Q: Which surface of the target does the binder cover?

A: The target is a DUF4183 domain-containing protein, and the binder, a nanobody, lies across several of its strands and the adjoining loops. Every structure and outcome here comes from computation, not measurement.

Q: The target sequence is MENDKNKHVIHTKKVFDKRHVTTGIQIQVPVTVERKIADVETYQYNAIAAGEKRIYTSKDELTEYGSKGILSSEEYSYANLFVNGVLQPCVTYALEKDKLELKTEDVPLPGSPIIIQFITIYNNK

The starting nanobody is EVQLLESGGGEVQPGGSLRLSCAASGFTLSTNWDSWYRQAPGKQREWVSTIIPNGSTAYAESVKGRFTISRDNAKNTLYLQMSSLRAEDTAVYYCATFRLLRIGFHPILDSTYWGQGTLVTVKP

Computed backbone of the complex, before any changes:
Amino acid sequence: MENDKNKHVIHTKKVFDKRHVTTGIQIQVPVTVERKIADVETYQYNAIAAGEKRIYTSKDELTEYGSKGILSSEEYSYANLFVNGVLQPCVTYALEKDKLELKTEDVPLPGSPIIIQFITIYNNK
Amino acid sequence: EVQLLESGGGEVQPGGSLRLSCAASGFTLSTNWDSWYRQAPGKQREWVSTIIPNGSTAYAESVKGRFTISRDNAKNTLYLQMSSLRAEDTAVYYCATFRLLRIGFHPILDSTYWGQGTLVTVKP
């Protein structure tokens, strides 16, 4: 992917000597593959652990105004689950549209925060 | 110094009402997950209610419809309005707060703070 054509150094000074060799100006026009920061959106689903509950849905979401619920895999790039502020390994749960399933032997203590971060990364145009 | 101080406990007849308060100092409640828990004699501590920074609330099934959690951000105080009280509501009530810091995108649990409790007794 490297396309180096920019080797020009412009010597813009003329010296009064007739033997002026304008030292060959290498103008390197950098060919930069520009790495742009992508637009990223985050959405956070918040719930509270309850009893022996292993299945969480949009009805469990703590929301003040409209909720997106638990997104389907087509609606985000990746997700993180935090239980009581601790990031959970992906093998310990399953996510699908409107459903979080906890797969650990023990369930979280009641009152523990359950947080899913949905992260959507958009292609640059 | 971080402190949570509960007040408003006392004795009440069945069907009565009480309002518990939890005054916070040394930190701000409005950015935390603020909760009430209770512990009856000889029983494990149980979760009662939580309010989170966006104002959303959740309740244990045993208190839903009877208890209301709220927060006054100007006074940095958490409240629990209890109504239709029953003998089974007798317990020491604790406020607790879960401070979650945002490091980048991640809600990292920084600390959990507990008050010393206030006794609520519902007479038989």

With each chain numbered sequentially rather than by an antibody scheme, what touches what?

A: The binder's W33, in CDR1, rests on target N46, I48, P113 and I115. Framework W47 and CDR2's T50 also meet target I48, while I52 and S56 reach the target loop around L62. CDR3 covers target residues including F82, P113, I115 and Q117. This design begins as the current lead.

Q: Verdict on F98M+P107I?

A: Highly beneficial, by prediction, so this mutant becomes the current lead. Both CDR3 positions keep their target partners: P113 for M98, and F82 and I115 for I107. Elsewhere, binder N54 and R102 gain hydrogen bonds to the target's L62 backbone and T42, and F105 settles against target Q117, while H106 and L109 lose some contact. Flexible methionine or the removal of proline may let the loop seat better, but neither change can be credited alone.

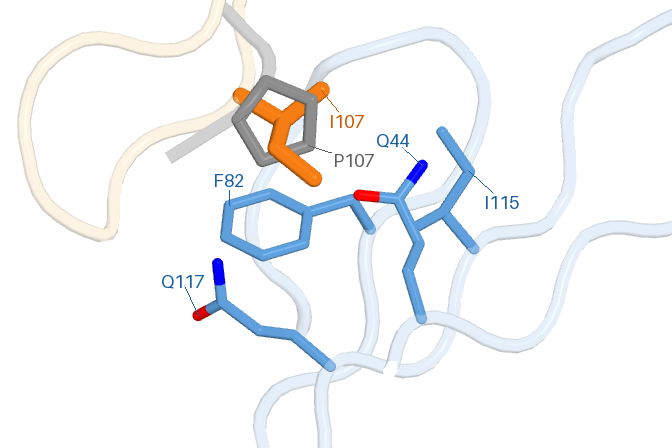
P107I beside target F82, I115 and Q117, with the old side chain gray, the new one orange and target residues blue. Throughout, dashed lines are the polar contacts of just the one model drawn; the discussion ignores those that don't recur across predictions.

Q: Does N54D+L109K tend to improve or spoil binding?

A: It seems to do neither in the model, so the lead stays. In CDR2, D54 loses asparagine's hydrogen bond to the target's L62 backbone. In CDR3, K109 only grazes target N84, where leucine rests. Both original contacts appear dispensable.

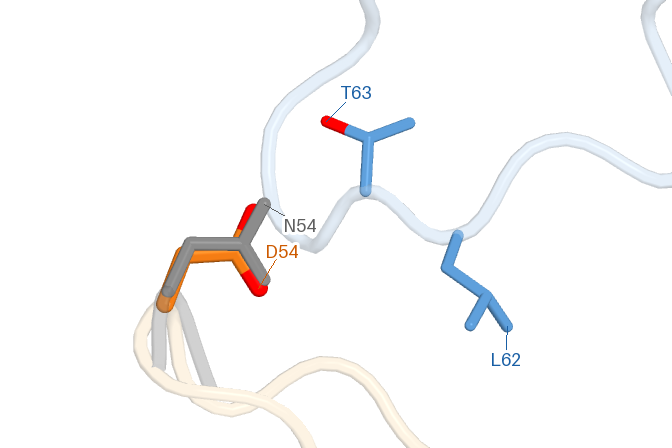
N54D beside target L62 and T63.

Q: Compared with the current lead, does S56T improve binding?

A: No, predicted binding declines sharply. Binder S56 lies against target L62 and T63 and hydrogen-bonds to the T63 backbone. The mutant has no reliable placement, so crowding by threonine's extra methyl group is only an inference.

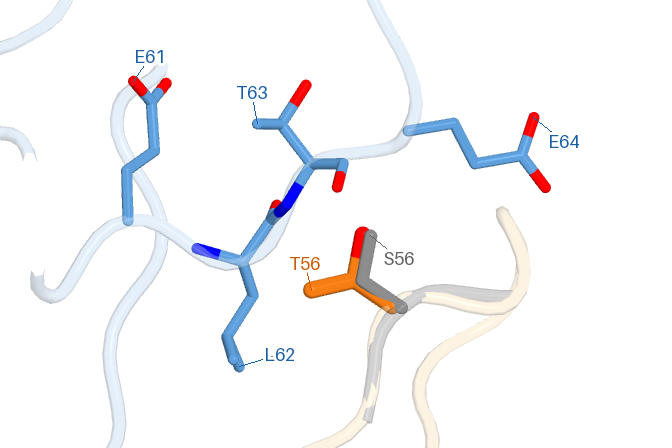
S56T laid onto the lead's pose, near target L62, T63 and E64.

Q: Weaker or stronger: the binder with F105G+I108W?

A: Weaker, as modelled. In CDR3, F105 covers target T42, Q117 and I119, whereas glycine offers just a backbone hydrogen bond to target N46. W108 reaches target F82, where isoleucine merely skims G85. The binder shifts, pulling W33 off target N46 and I115 and W47 off target I48. The new contacts apparently fail to repay those losses.

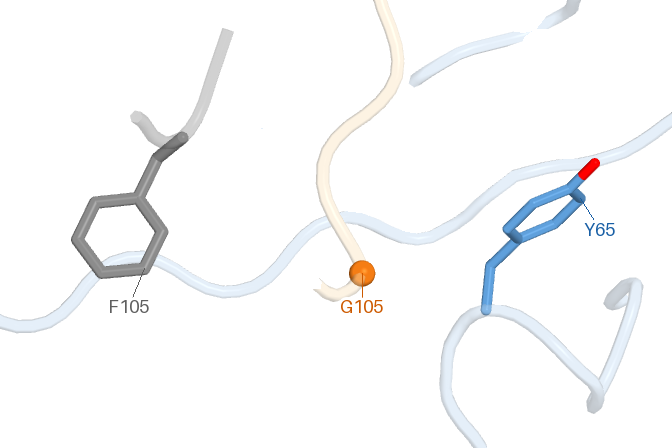
F105G near target Y65, with the old binder laid onto the new pose.

Q: Verdict on T57R+F105G?

A: Strongly detrimental in the prediction, with no trustworthy complex. The binder again loses the ring covering target T42, Q117 and I119, and a long, charged arginine replaces CDR2's T57, which hardly reaches target L62. Either change could contribute.

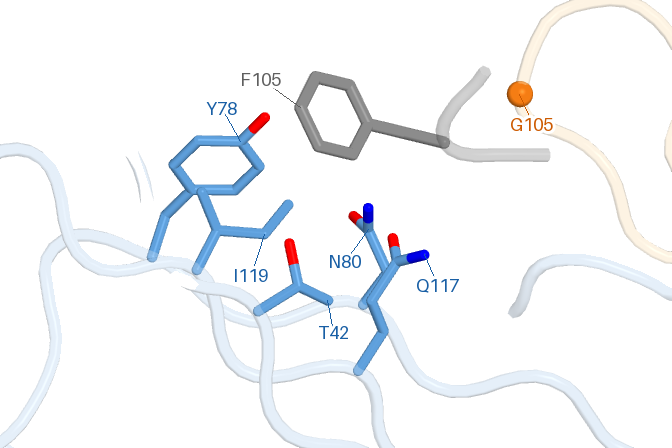
F105G among target T42, Q117 and I119.

Q: Does W33Y tend to improve or spoil binding?

A: It is predicted to spoil it badly, leaving the binder's position uncertain. Tryptophan's double ring spans target N46, I48, P113 and I115. Tyrosine is smaller and ends in a polar hydroxyl, so it probably cannot cover this largely nonpolar patch as well.

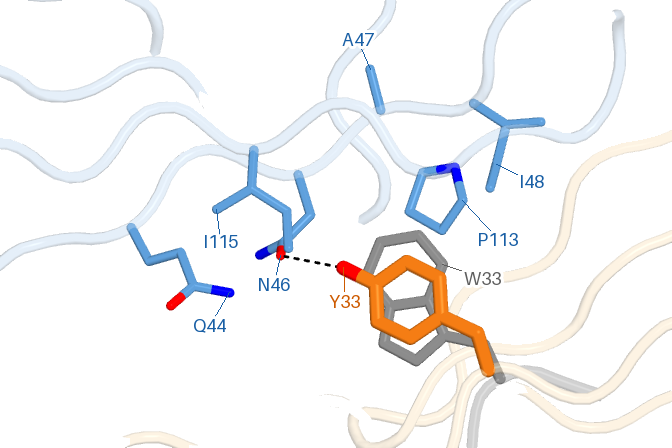
W33Y against target N46, I48, P113 and I115.

Q: Against the current lead, does F105Y+I107L improve binding?

A: No, computed binding falls steeply, and no dependable pose emerges. Tyrosine adds a hydroxyl to the ring over target T42, Q117 and I119, while leucine moves the branch point of the side chain on target F82 and I115. Both changes look mild, and this mutant alone cannot separate them.

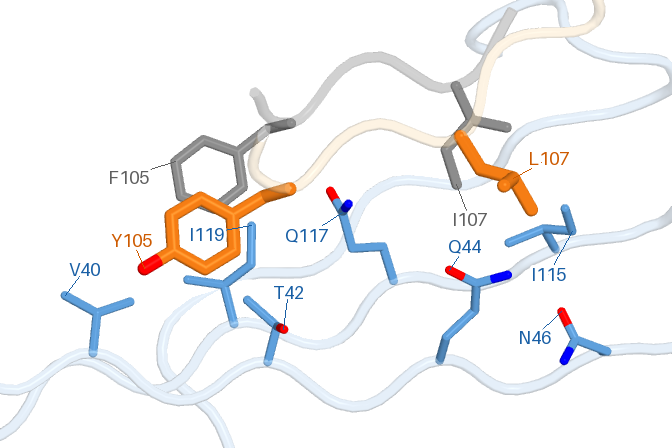
F105Y+I107L laid onto the lead's pose, near target T42, I115, Q117 and I119.

Q: Weaker or stronger with I52M?

A: Much weaker, by prediction. Binder I52 bridges target N46 and L62. The mutant cannot be placed with confidence, but a compact, branched side chain plausibly fills that space better than long, flexible methionine.

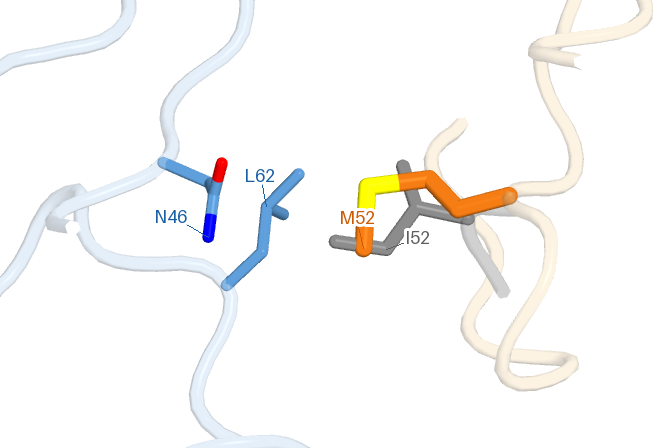
I52M beside target N46 and L62.

Q: Verdict on W33A+L109S?

A: Very detrimental in the model, with no credible pose. Alanine removes the ring spanning target N46, I48, P113 and I115, and serine shortens the side chain on target N84. The tryptophan loss is the likelier cause, since W33Y alone does badly and L109K appears in a neutral mutant.

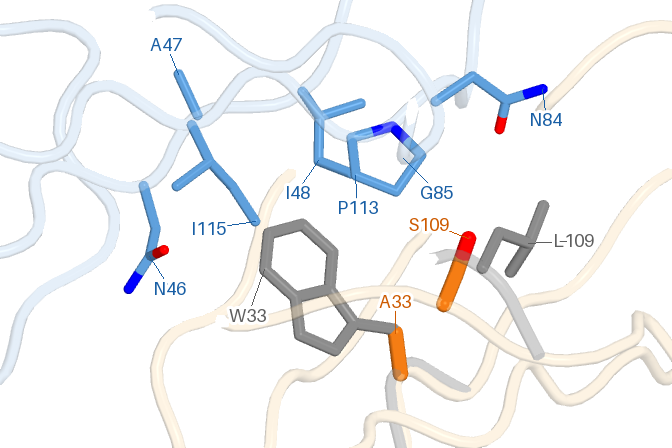
W33A+L109S laid onto the lead's pose, near target I48, N84, P113 and I115.

Q: Does A58W tend to help or spoil binding?

A: It is expected to spoil it severely. CDR2's A58 sits against target I48, which binder W33, W47 and T50 also surround. There is probably no room for another tryptophan, although the mutant's structure is too uncertain to show a clash.

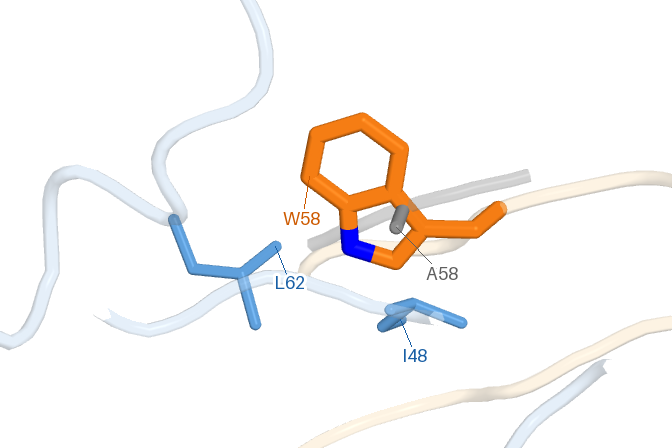
A58W beside target I48 and L62.

Q: Does M98G+I107Y bind better than the current lead?

A: No, predicted binding drops a long way, and the pose is unresolved. Glycine removes the side chain on target P113 and may loosen CDR3, while tyrosine brings a bulky ring to target F82 and I115. A gap, crowding or both could be responsible.

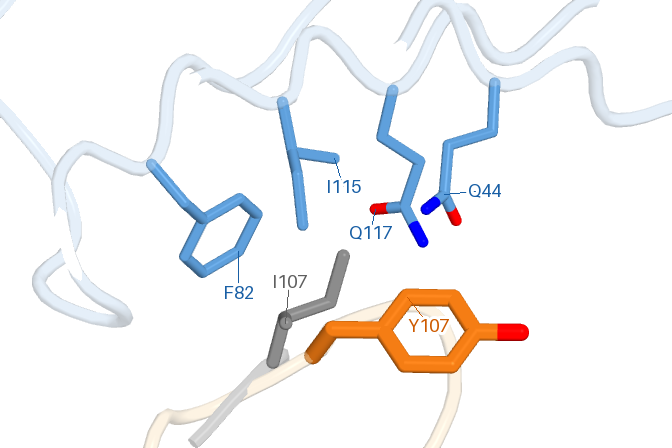
I107Y beside target F82, I115 and Q117.

Q: Weaker or stronger with F105H+L109Y?

A: Far weaker, as computed. H105 touches target V40 and hydrogen-bonds to T42 and, through its own backbone, Q117, but lacks phenylalanine's packing across T42, Q117 and I119. Y109 lies on target G85 instead of N84. Binder L100, R102 and I107 also lose their contacts with target P113, T42 and I115, respectively. The polar contacts seem a poor exchange for nonpolar coverage.

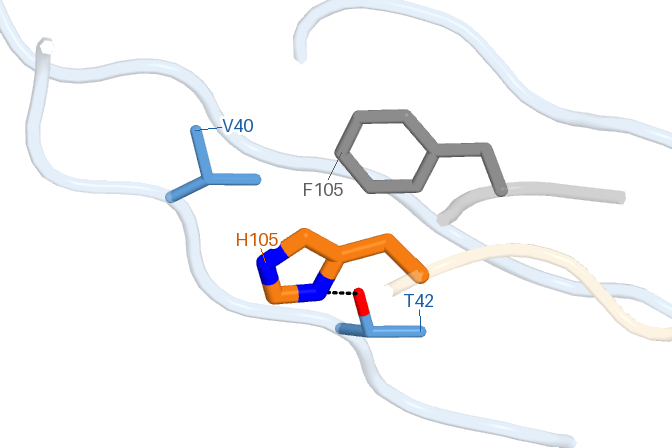
F105H near target V40 and T42, with the old binder laid onto the new pose.

Q: Verdict on T50R+M98D?

A: Heavily detrimental, by prediction, with no reliable arrangement of the chains. Binder T50 and M98 meet the nonpolar target residues I48 and P113. Burying a charge at either site is probably costly, and arginine adds bulk too.

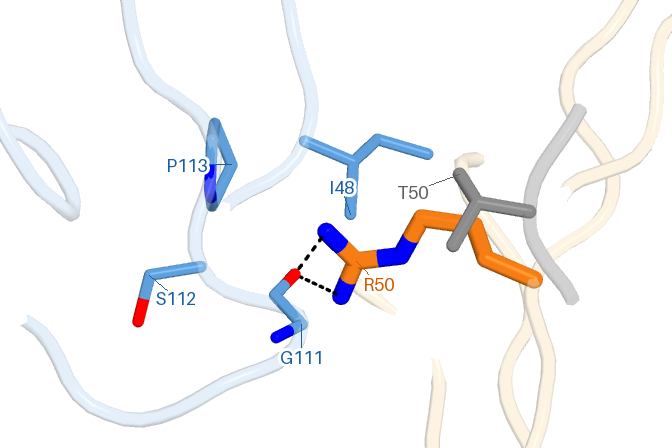
T50R near target I48, G111 and P113.

Q: Does F105Y+I108V tend to improve or spoil binding?

A: Neither, as modelled, so the lead is unchanged. Y105 lies across target V40, T42 and I119, with its backbone hydrogen-bonded to Q117. V108, like isoleucine, only brushes target G85. Tolerance of tyrosine here points to I107L as the likely problem in F105Y+I107L.

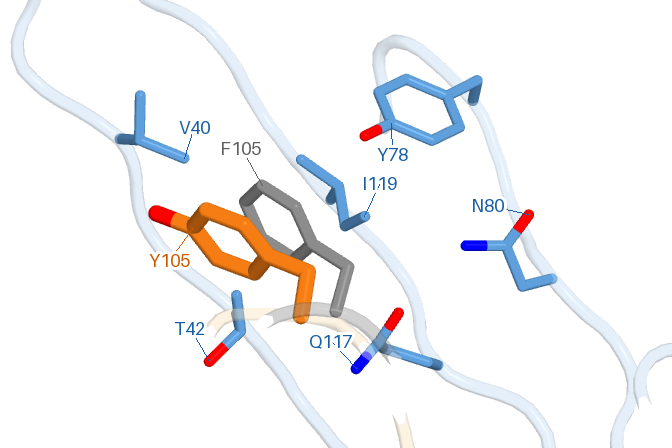
F105Y among target V40, T42, Q117 and I119.

Q: Compared with the current lead, does T50Y+I107Y improve binding?

A: No, predicted binding declines greatly, and the binder has no convincing placement. Large rings replace compact side chains at target I48 and at target F82 and I115. Overfilling is plausible, but the blame cannot be divided.

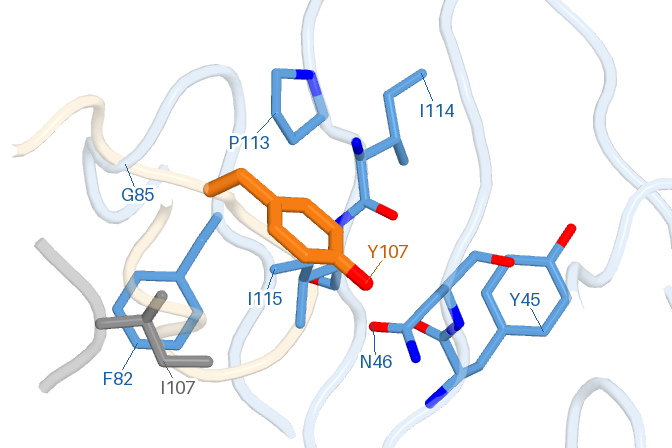
I107Y laid onto the lead's pose, near target N46, F82 and I115.

Q: Weaker or stronger with R102N?

A: Stronger, by prediction, and this mutant becomes the current lead. In CDR3, arginine's hydrogen bond to target T42 disappears, and asparagine scarcely reaches target Q44. Binder N54 gains contact with target E64, but the contacts do not clearly explain the improvement.

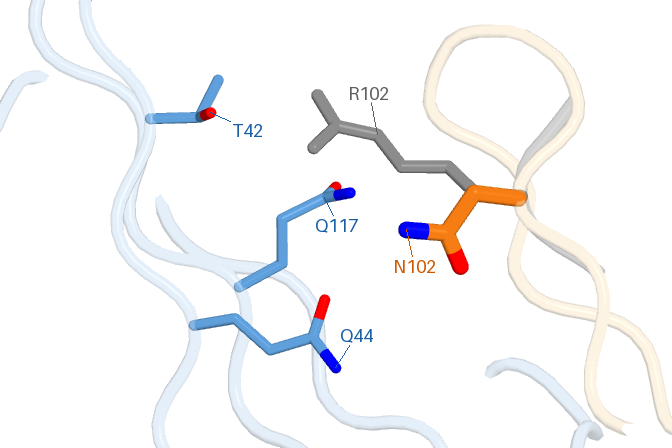
R102N near target T42, Q44 and Q117.

Q: Verdict on S56G+L100F?

A: Beneficial in the model, so both changes join the lead. In CDR3, F100 keeps leucine's contact with target P113 and extends to I115, while I107 gains target Q117. G56 gives up serine's packing and hydrogen bond at the target loop, and N54 loses its contact with target E64. Broader nonpolar coverage may help, as may extra room at binder position 56, which would fit the S56T result. Neither effect is isolated.

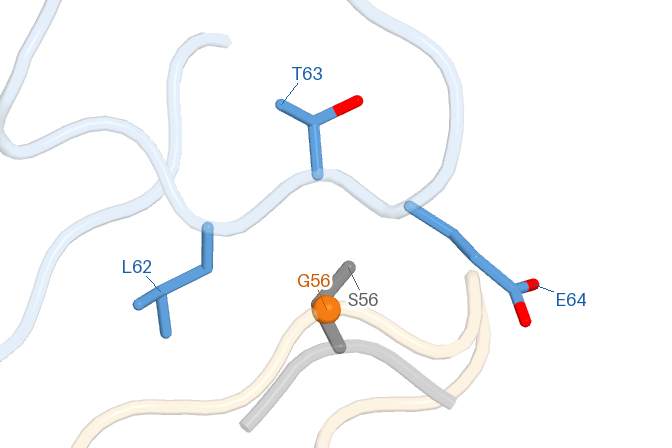
S56G beside target L62, T63 and E64.

Q: Which design ranks highest overall?

A: The one carrying S56G+F98M+L100F+R102N+P107I. Its predicted binding is far better than the start's, and its interface is modelled with confidence.

Its sequence is EVQLLESGGGEVQPGGSLRLSCAASGFTLSTNWDSWYRQAPGKQREWVSTIIPNGGTAYAESVKGRFTISRDNAKNTLYLQMSSLRAEDTAVYYCATMRFLNIGFHIILDSTYWGQGTLVTVKP

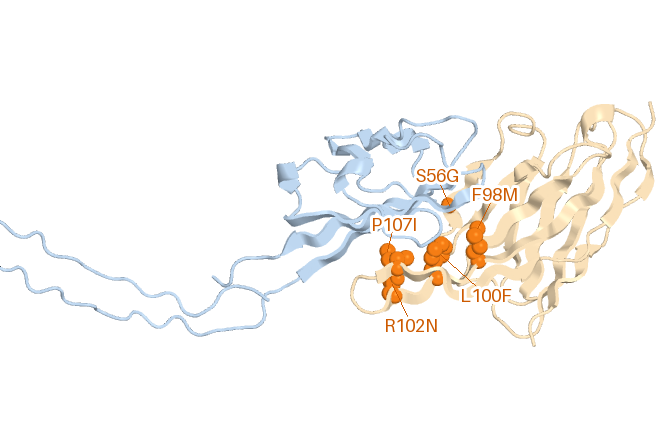
The whole final complex, with the target pale blue, the binder pale orange and side chains that differ from the start as orange spheres.

Q: What does this target want from a binder?

A: The predictions favor closely fitted, mostly nonpolar coverage of its strands. Around target I48, that means binder W33 and W47, with small T50 and A58 alongside and branched I52 bridging target N46 and L62. In CDR3, they favor M98 and F100 over target P113, isoleucine at 107 against target F82 and I115, and phenylalanine or tyrosine at 105 over target T42 and I119, though this evidence comes from paired changes. Binder position 56 does best very small, 102 prefers asparagine to arginine, and 54, 108 and 109 appear more forgiving.

The predictions argue against shrinking binder W33, removing the ring at 105, adding bulk at 50, 56, 58 or 107, and placing charges against target I48 or P113. Even swaps between similar side chains can be costly, and shape appears to matter more here than any one hydrogen bond.